# Tuning a minibinder against a fungal phosphotransferase-domain protein

The target is an aminoglycoside phosphotransferase domain-containing protein from sordariomyceta: MASCSHVRDSVRQIDNTTWLIGTSHVLRLEQGPGNSGSLWENSSDGSSYDLSRAPEPLPNARPIPDNSHVRQIHDAGDASAVFAFGDALILKIRLATHGTRQEPETLALLAGKTLSFDIPKVLFYAEEAGKTYLLEPLIPGKRLDDIWWDMTEDQKEGVVTRISQVCSELRAFQSDSLTVLDDGWLEPFQEKRSSEVQALQKHCESLGMDCSVFFLSHNDLGPTNILVTETETEIAILDWELAGFSPLEWVRTKFAVCGALDMENQQKAKNVSHGPGYRVRIEQRLGDLGFPEATEAYKAMRTERYEEWKKPRPWLQ

The starting design is a 65-residue minibinder: MLVKDVIKRMKLNIPFNPKEDADKLIAKYWEWQLSVDDEEEREKKRQELKDFYEMLEEKYKDKVR

In silico complex, binder last:
Amino acid sequence: MASCSHVRDSVRQIDNTTWLIGTSHVLRLEQGPGNSGSLWENSSDGSSYDLSRAPEPLPNARPIPDNSHVRQIHDAGDASAVFAFGDALILKIRLATHGTRQEPETLALLAGKTLSFDIPKVLFYAEEAGKTYLLEPLIPGKRLDDIWWDMTEDQKEGVVTRISQVCSELRAFQSDSLTVLDDGWLEPFQEKRSSEVQALQKHCESLGMDCSVFFLSHNDLGPTNILVTETETEIAILDWELAGFSPLEWVRTKFAVCGALDMENQQKAKNVSHGPGYRVRIEQRLGDLGFPEATEAYKAMRTERYEEWKKPRPWLQ
Amino acid sequence: MLVKDVIKRMKLNIPFNPKEDADKLIAKYWEWQLSVDDEEEREKKRQELKDFYEMLEEKYKDKVR
Repeated sequence: MASCSHVRDSVRQIDNTTWLIGTSHVLRLEQGPGNSGSLWENSSDGSSYDLSRAPEPLPNARPIPDNSHVRQIHDAGDASAVFAFGDALILKIRLATHGTRQEPETLALLAGKTLSFDIPKVLFYAEEAGKTYLLEPLIPGKRLDDIWWDMTEDQKEGVVTRISQVCSELRAFQSDSLTVLDDGWLEPFQEKRSSEVQALQKHCESLGMDCSVFFLSHNDLGPTNILVTETETEIAILDWELAGFSPLEWVRTKFAVCGALDMENQQKAKNVSHGPGYRVRIEQRLGDLGFPEATEAYKAMRTERYEEWKKPRPWLQ
Repeated sequence: MLVKDVIKRMKLNIPFNPKEDADKLIAKYWEWQLSVDDEEEREKKRQELKDFYEMLEEKYKDKVR
């Protein structure tokens, strides 16, 4: 049996308007409006896309050529890849793990709700040969990490208000079950990760987190995952792969402890008179809104576990 | 390469070979996170992490594909 293809090799070109997705599906671009079976109509240029089962035998297909309609816009080695089809579609491909189907399930849960923000639609989802394929419309907008340094204080506070409102709106979604996919952050340095949720829940309780009910949280709500319109009044929230039901304290606490939820290139603002960065502003605003936290207990736990993790590793001494 | 890509590789437990280099990368990531309240130290650690990861990618380019 041949091994499964690498994530980055899972989109191949059949011809200039037709692509093989994995080994089971063909995506086709057509000019003009689609028919009743079309997957997506692109209103910006009047084209449409159709997705169908791949024929047997499989058509000849080649790697995506340079300067193609399809661009790989994200490559995380063999873990994940993101492809853009013109300005119309995003295909996210990841190695399948136990929780990878939770992202499209979260998006489906939110799709029927009246919310203050946009999210990706799930046009197609499949698992094949150890990989997942999630197809979404491309949402237009500017990433917050690209525009933050040009924003006024009023504009920054406006976005902070909107993102804290996202967190407040997600609180309306509750569960008796802990399903968060952020366990590597919630319980760092745990080498024997049990699939049993009771161990993670007991860990959260040891930090003082309330585990009597769990709340939907995005868990990766940093500036690269936030799209803003030109008017800065509309936002979309991307990349729900870590989302799940977690203790409410985790929402605010992660903003207090995770540097990845802030801007990575703060050096660009060298001469800017500035208040706190994005991450700190959100953490403070969530506090003003009454979100609970477990920051001190978490930080103490993380430091202790990091030191214990290093002890059997002499190459780190 | 963005630090969030490093997080995804760590989250998916995709091993680097050898284990010592993977452990060093994990350590640099957490040193960066432990610096979260010190803006200058955080930027220093962020750059060290990025440089180390890029060195590993070059070192193992034929095996990481």

The binder's second helix lies across an aromatic stretch of the target that includes W185, F189, Y306, W309 and W315. Its first helix reaches toward target H74 and E241, and its third sits near target E264. All structures and binding effects here are computed predictions, not measurements. Each mutant is compared with the parent sequence, the best design up to that point.

## 1. What does V3G do to the first helix's contacts?

Binder V3 rests against target E264. Replacing it with glycine leaves the ranking about level. G3 has no lasting contact, and binder K4 loses its hydrogen bond to target T224, so both seem dispensable.

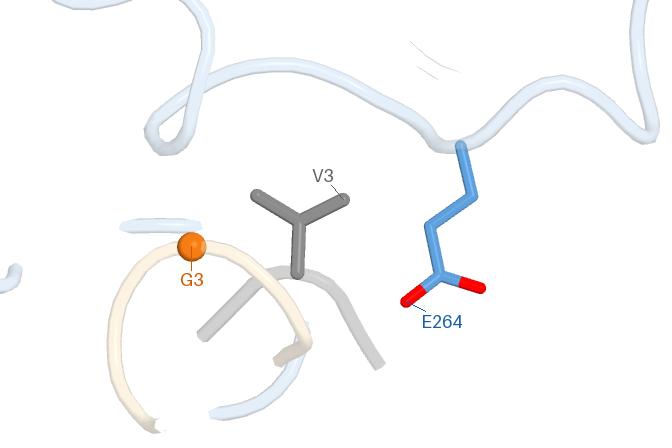
V3G beside target E264, with the old side chain in gray, the new one in orange and target residues in blue. Each close-up shows one of several predicted models, with close polar atoms joined by dashes; a bond that most other predictions lack is treated as absent in the text.

## 2. How does a charge fare with V36E?

Binder V36, in helix 2, touches target V257 and R279 and hydrogen-bonds to R279 through its backbone. Predicted binding hardly moves. E36 gives up those contacts for a salt bridge with target K299, perhaps an even trade.

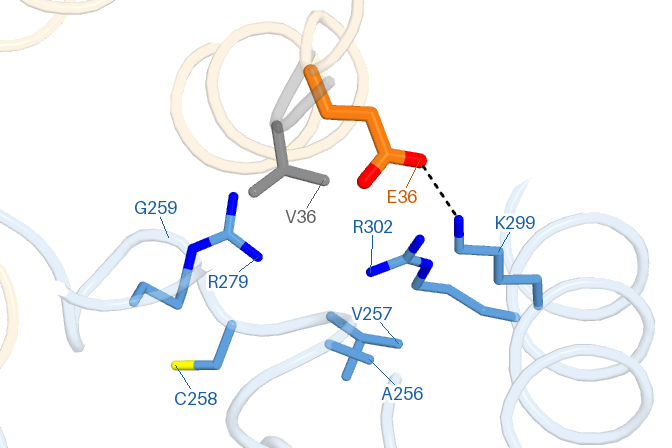
V36E with target V257, R279, K299 and nearby residues.

## 3. What comes of more bulk with A27I?

Binder A27, midway along helix 2, nestles against target W309 and L316, and its backbone hydrogen-bonds to target Y306. The modelled interface deteriorates sharply, and the mutation is dropped.

I27 touches all of these residues plus target K310, but the hydrogen bond is gone. Binder D23, K24 and L34 also lose packing against target R313, L316 and R302, respectively. The branched side chain probably props the helix away from a surface that alanine lets it approach closely.

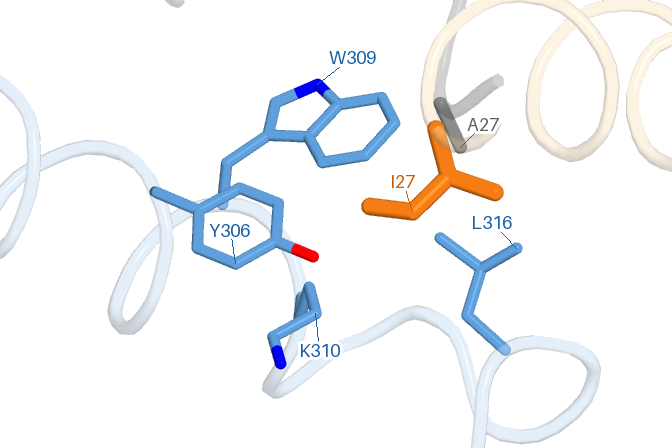
A27I among target Y306, W309, K310 and L316.

## 4. What does Q33E change?

Binder Q33, in helix 2, lies against target W185 and C258 and hydrogen-bonds to the backbone of target G259. The mutant ranks alongside the parent sequence. E33 loses C258 but keeps the rest and adds a backbone bond to target A260, so the similarly shaped glutamate appears to do much the same job.

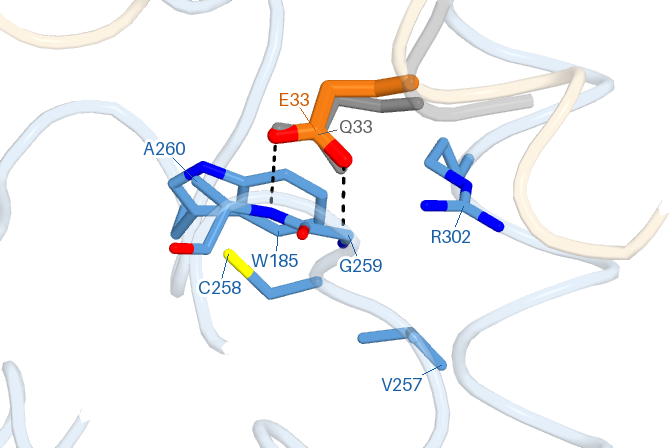
Q33E with target W185, C258, G259, A260 and their neighbors.

## 5. How does E20M sit against a tryptophan?

Binder E20, early in helix 2, leans on target W315. Methionine here is expected to reduce affinity and is not kept. M20 still touches W315, but binder D23 loses its packing with target W309 and L316. That disturbance may outweigh a new salt bridge between binder E39 and target K268.

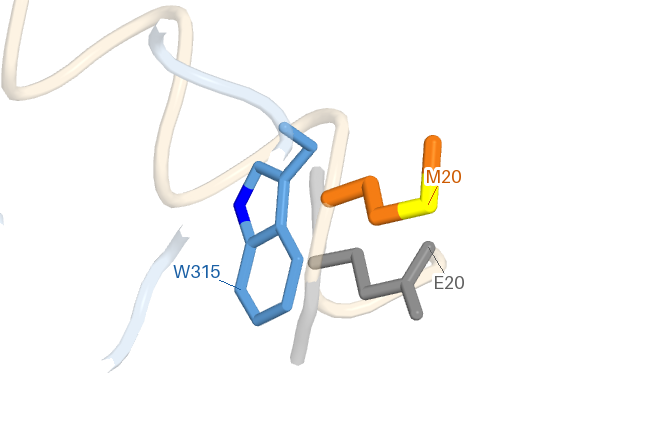
E20M next to target W315.

## 6. What follows from the charge reversal R42E?

Binder R42, in helix 3, only grazes target G259, D262, M263 and Q266. The mutation brings a predicted gain and joins the parent sequence.

E42 makes no lasting contact itself. Instead, binder R46 and K50 form salt bridges with target E264, and binder R9 forms one with target D75. Removing a long, positive side chain may let helix 3 settle where its other charges pair better.

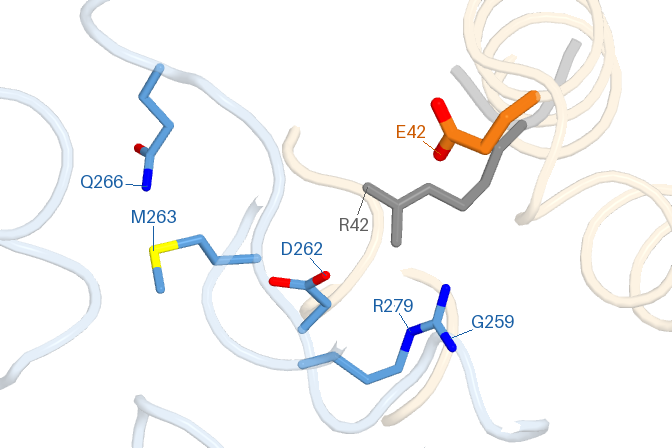
R42E near target G259, D262, M263, Q266 and R279.

## 7. What does N17F do in a loop?

Binder N17 sits between helices 1 and 2, with no regular target contact. The mutant is a better predicted binder and becomes the parent sequence, carrying R42E with it.

F17 stays clear of the target too, while binder R9 loses its bridge to target D75 and binder L12 leaves target A79. The contacts do not explain the gain, though an effect on the binder's own fold is possible.

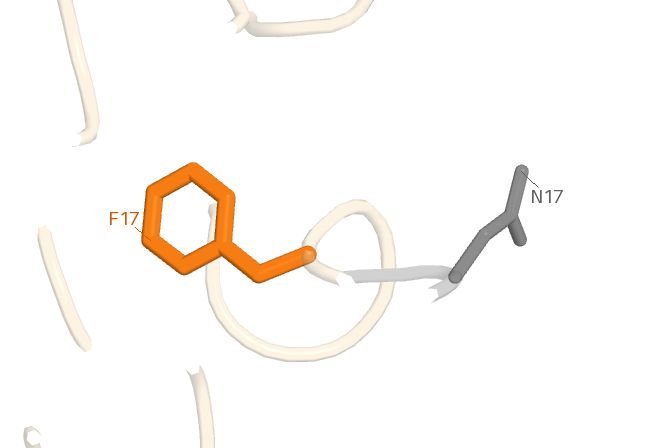
N17F, with the old binder overlaid on the new pose and no target residue near enough to draw.

## 8. Does E41L register at the interface?

Binder E41, in helix 3, has no persistent partner on the target. Leucine makes no clear difference to the ranking and finds no partner either. The pose does shift: binder L2 leaves target Q266, and binder K4 swaps its salt bridge from target D145 to D220. Helix 1 may have several comparable resting places.

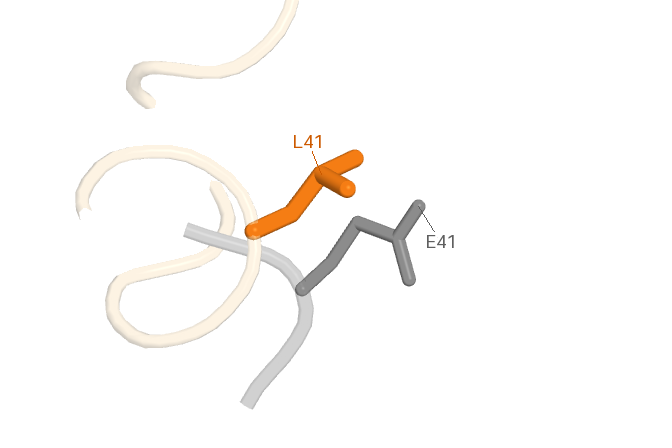
E41L, with no target residue close enough to show.

## 9. What happens when E42M removes the new charge?

Binder E42 has no regular target contact in the parent sequence. Predicted affinity holds steady with methionine, which touches target D262 in a shifted pose. Since an uncharged residue serves as well, the earlier gain probably came from losing arginine more than from adding glutamate.

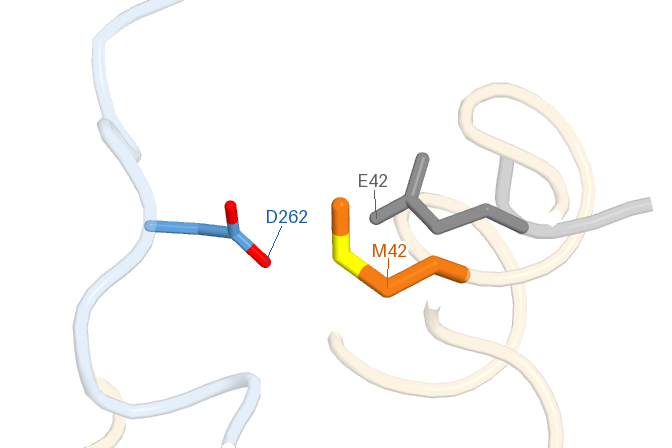
E42M beside target D262.

## 10. How does the shorter side chain of L12V fare?

Binder L12, in helix 1, now rests on target G77. The modelled interface neither improves nor deteriorates. The binder moves and V12 meets target D78, A79 and L95, suggesting that this patch demands no exact fit.

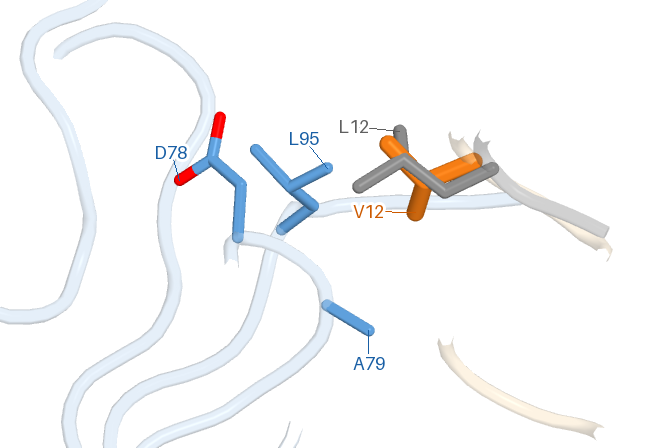
L12V with target D78, A79 and L95, the old binder overlaid on the new pose.

## 11. What does the polar swap L34S do?

Binder L34, in helix 2, lies against target R302 and Y306. Serine ranks about the same, although it only brushes R302. The leucine's packing may matter little, or new contacts, such as binder W32 against target A260, may compensate.

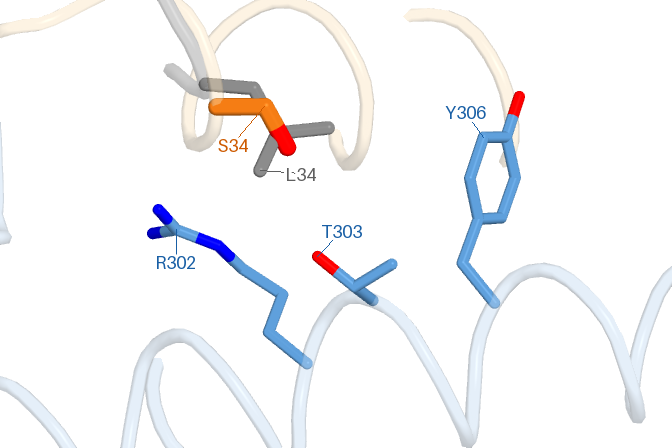
L34S near target R302, T303 and Y306.

## 12. How does a hydrophobic residue fare with Q33I?

In the current parent sequence, binder Q33 touches target W185 and bonds to the backbone of target G259. There is no clear predicted gain or loss. In a shifted pose, I33 gives up these contacts and leans on target R302, so the hydrogen bond looks optional.

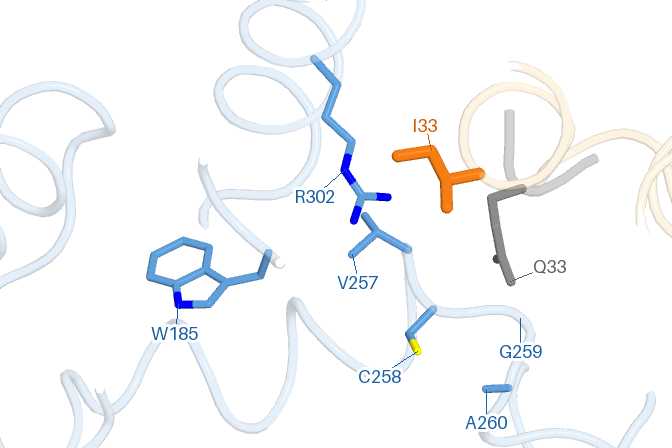
Q33I with target W185, G259, R302 and surrounding residues.

## 13. What does D37Y make of a salt bridge?

Binder D37, in the loop after helix 2, pairs with target K299. Tyrosine is an equally good predicted binder. It lies against K299 and hydrogen-bonds to the backbone of target A256, which plausibly makes up for the lost charge pair.

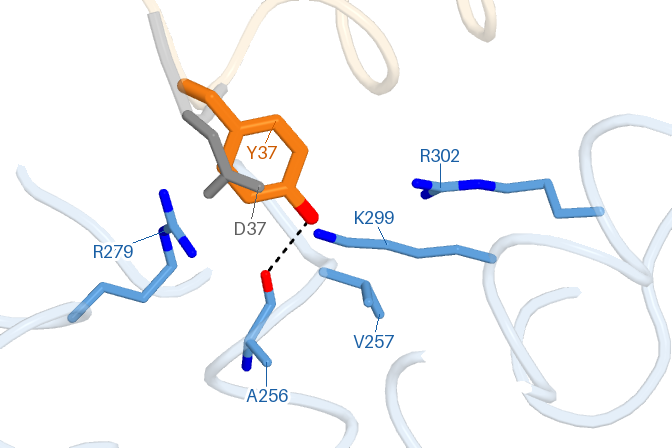
D37Y with target A256, V257, R279, K299 and R302.

## 14. And what about Q33T?

This mutation puts a short polar side chain in place of binder Q33, the partner of target W185 and G259. The ranking is essentially unchanged. The pose shifts, and T33 keeps W185 while touching and hydrogen-bonding to target R302. With partners on several sides, this position seems able to accommodate quite different chemistry.

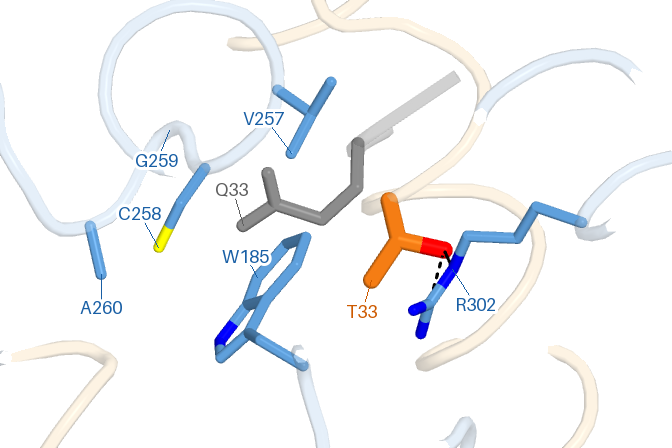
Q33T with target W185, G259, R302 and adjacent residues.

## 15. What does proline do in E20P?

Binder E20 still rests on target W315. The mutant ranks level with the parent sequence, even though the pose moves and P20 has no lasting contact. Proline is often tolerated near a helix's start. Glutamate thus seems unnecessary, and the earlier loss may be particular to methionine or to that earlier parent sequence.

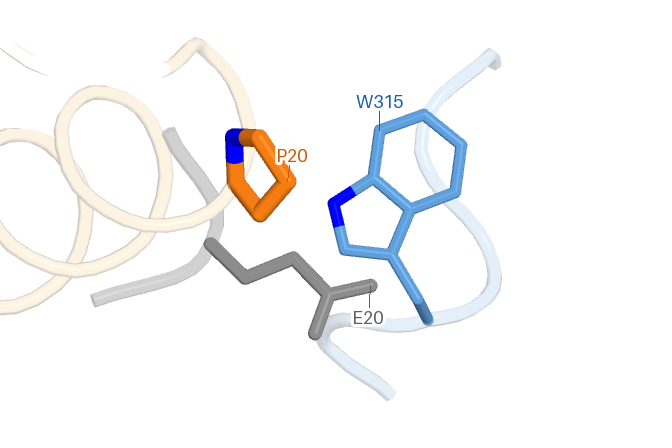
E20P beside target W315.

## 16. Does the choice of cation matter in R9K?

Binder R9, in helix 1, currently has no consistent target partner. Lysine leaves expected affinity where it was. K9 touches target A76 as the binder shifts, and binder K4 again moves from target D145 to D220, consistent with a loosely placed first helix.

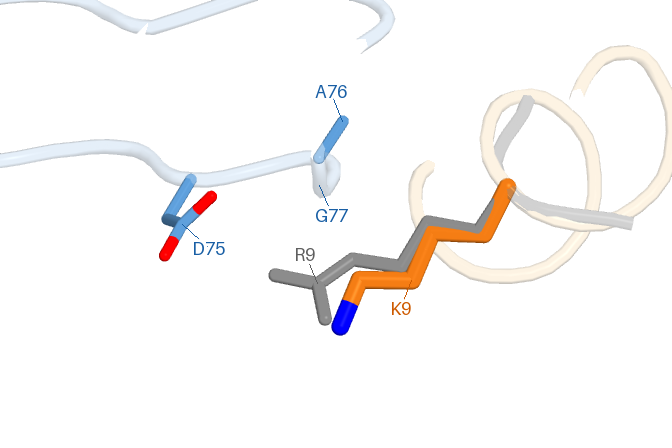
R9K near target D75, A76 and G77, with the old binder overlaid on the new pose.

## 17. What comes of replacing a ring with Y29M?

Binder Y29, in helix 2, both packs against and hydrogen-bonds to target W185. The modelled interface holds its rank. In a shifted pose, M29 meets target F189 instead, so one aromatic partner may substitute for another.

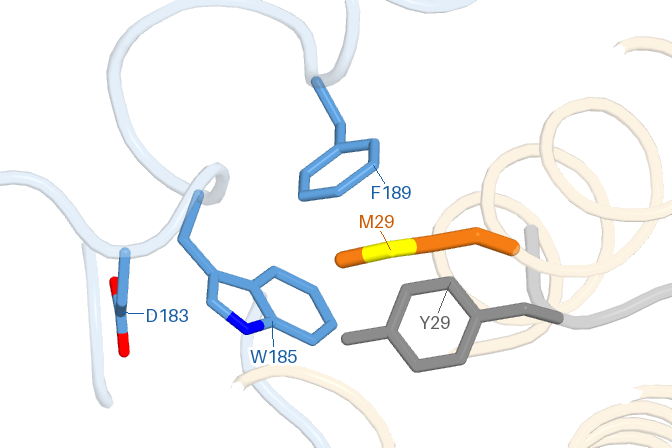
Y29M with target D183, W185 and F189.

## The resulting design

The best design is mutant 7, which carries R42E and N17F. It ranks far better than the start, and its interface is predicted with confidence.

Its sequence is: MLVKDVIKRMKLNIPFFPKEDADKLIAKYWEWQLSVDDEEEEEKKRQELKDFYEMLEEKYKDKVR

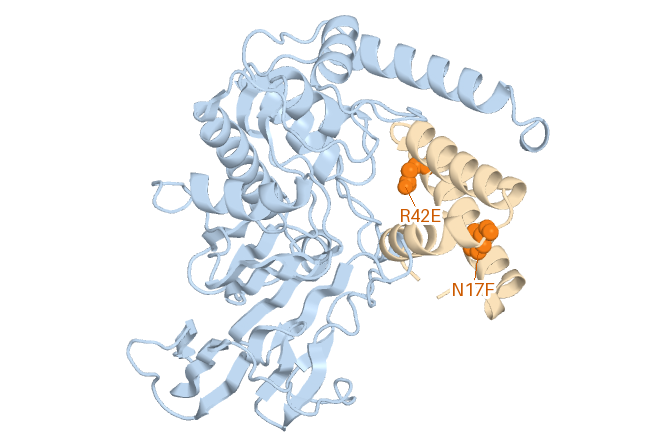
The final complex, with the target in pale blue, the binder in pale orange and the side chains changed by R42E and N17F as orange spheres.

## What this target wants

The predictions favor a binder whose second helix sits close against the target's aromatic surface. Binder D23 pairs with target R313 and hydrogen-bonds to W315, while I26 and A27 meet target W309. The large ring of binder W30 touches target W185, P188, F189, R302 and Y306, and binder E31 hydrogen-bonds to Y306. Of these binder positions only 27 is tested directly, and it favors small alanine over isoleucine.

Helix 3 supplies complementary charges in the model, with binder R46 and K50 facing target E264, and binder E39 and E43 facing target K268. Glutamate or methionine suits binder position 42, and phenylalanine is favored at 17 for unclear reasons. Binder positions 29, 33, 34, 36 and 37 tolerate the substitutions tried, as does helix 1.

The predictions argue against arginine at binder position 42, methionine at 20 and, most strongly, a bulky branched side chain at 27.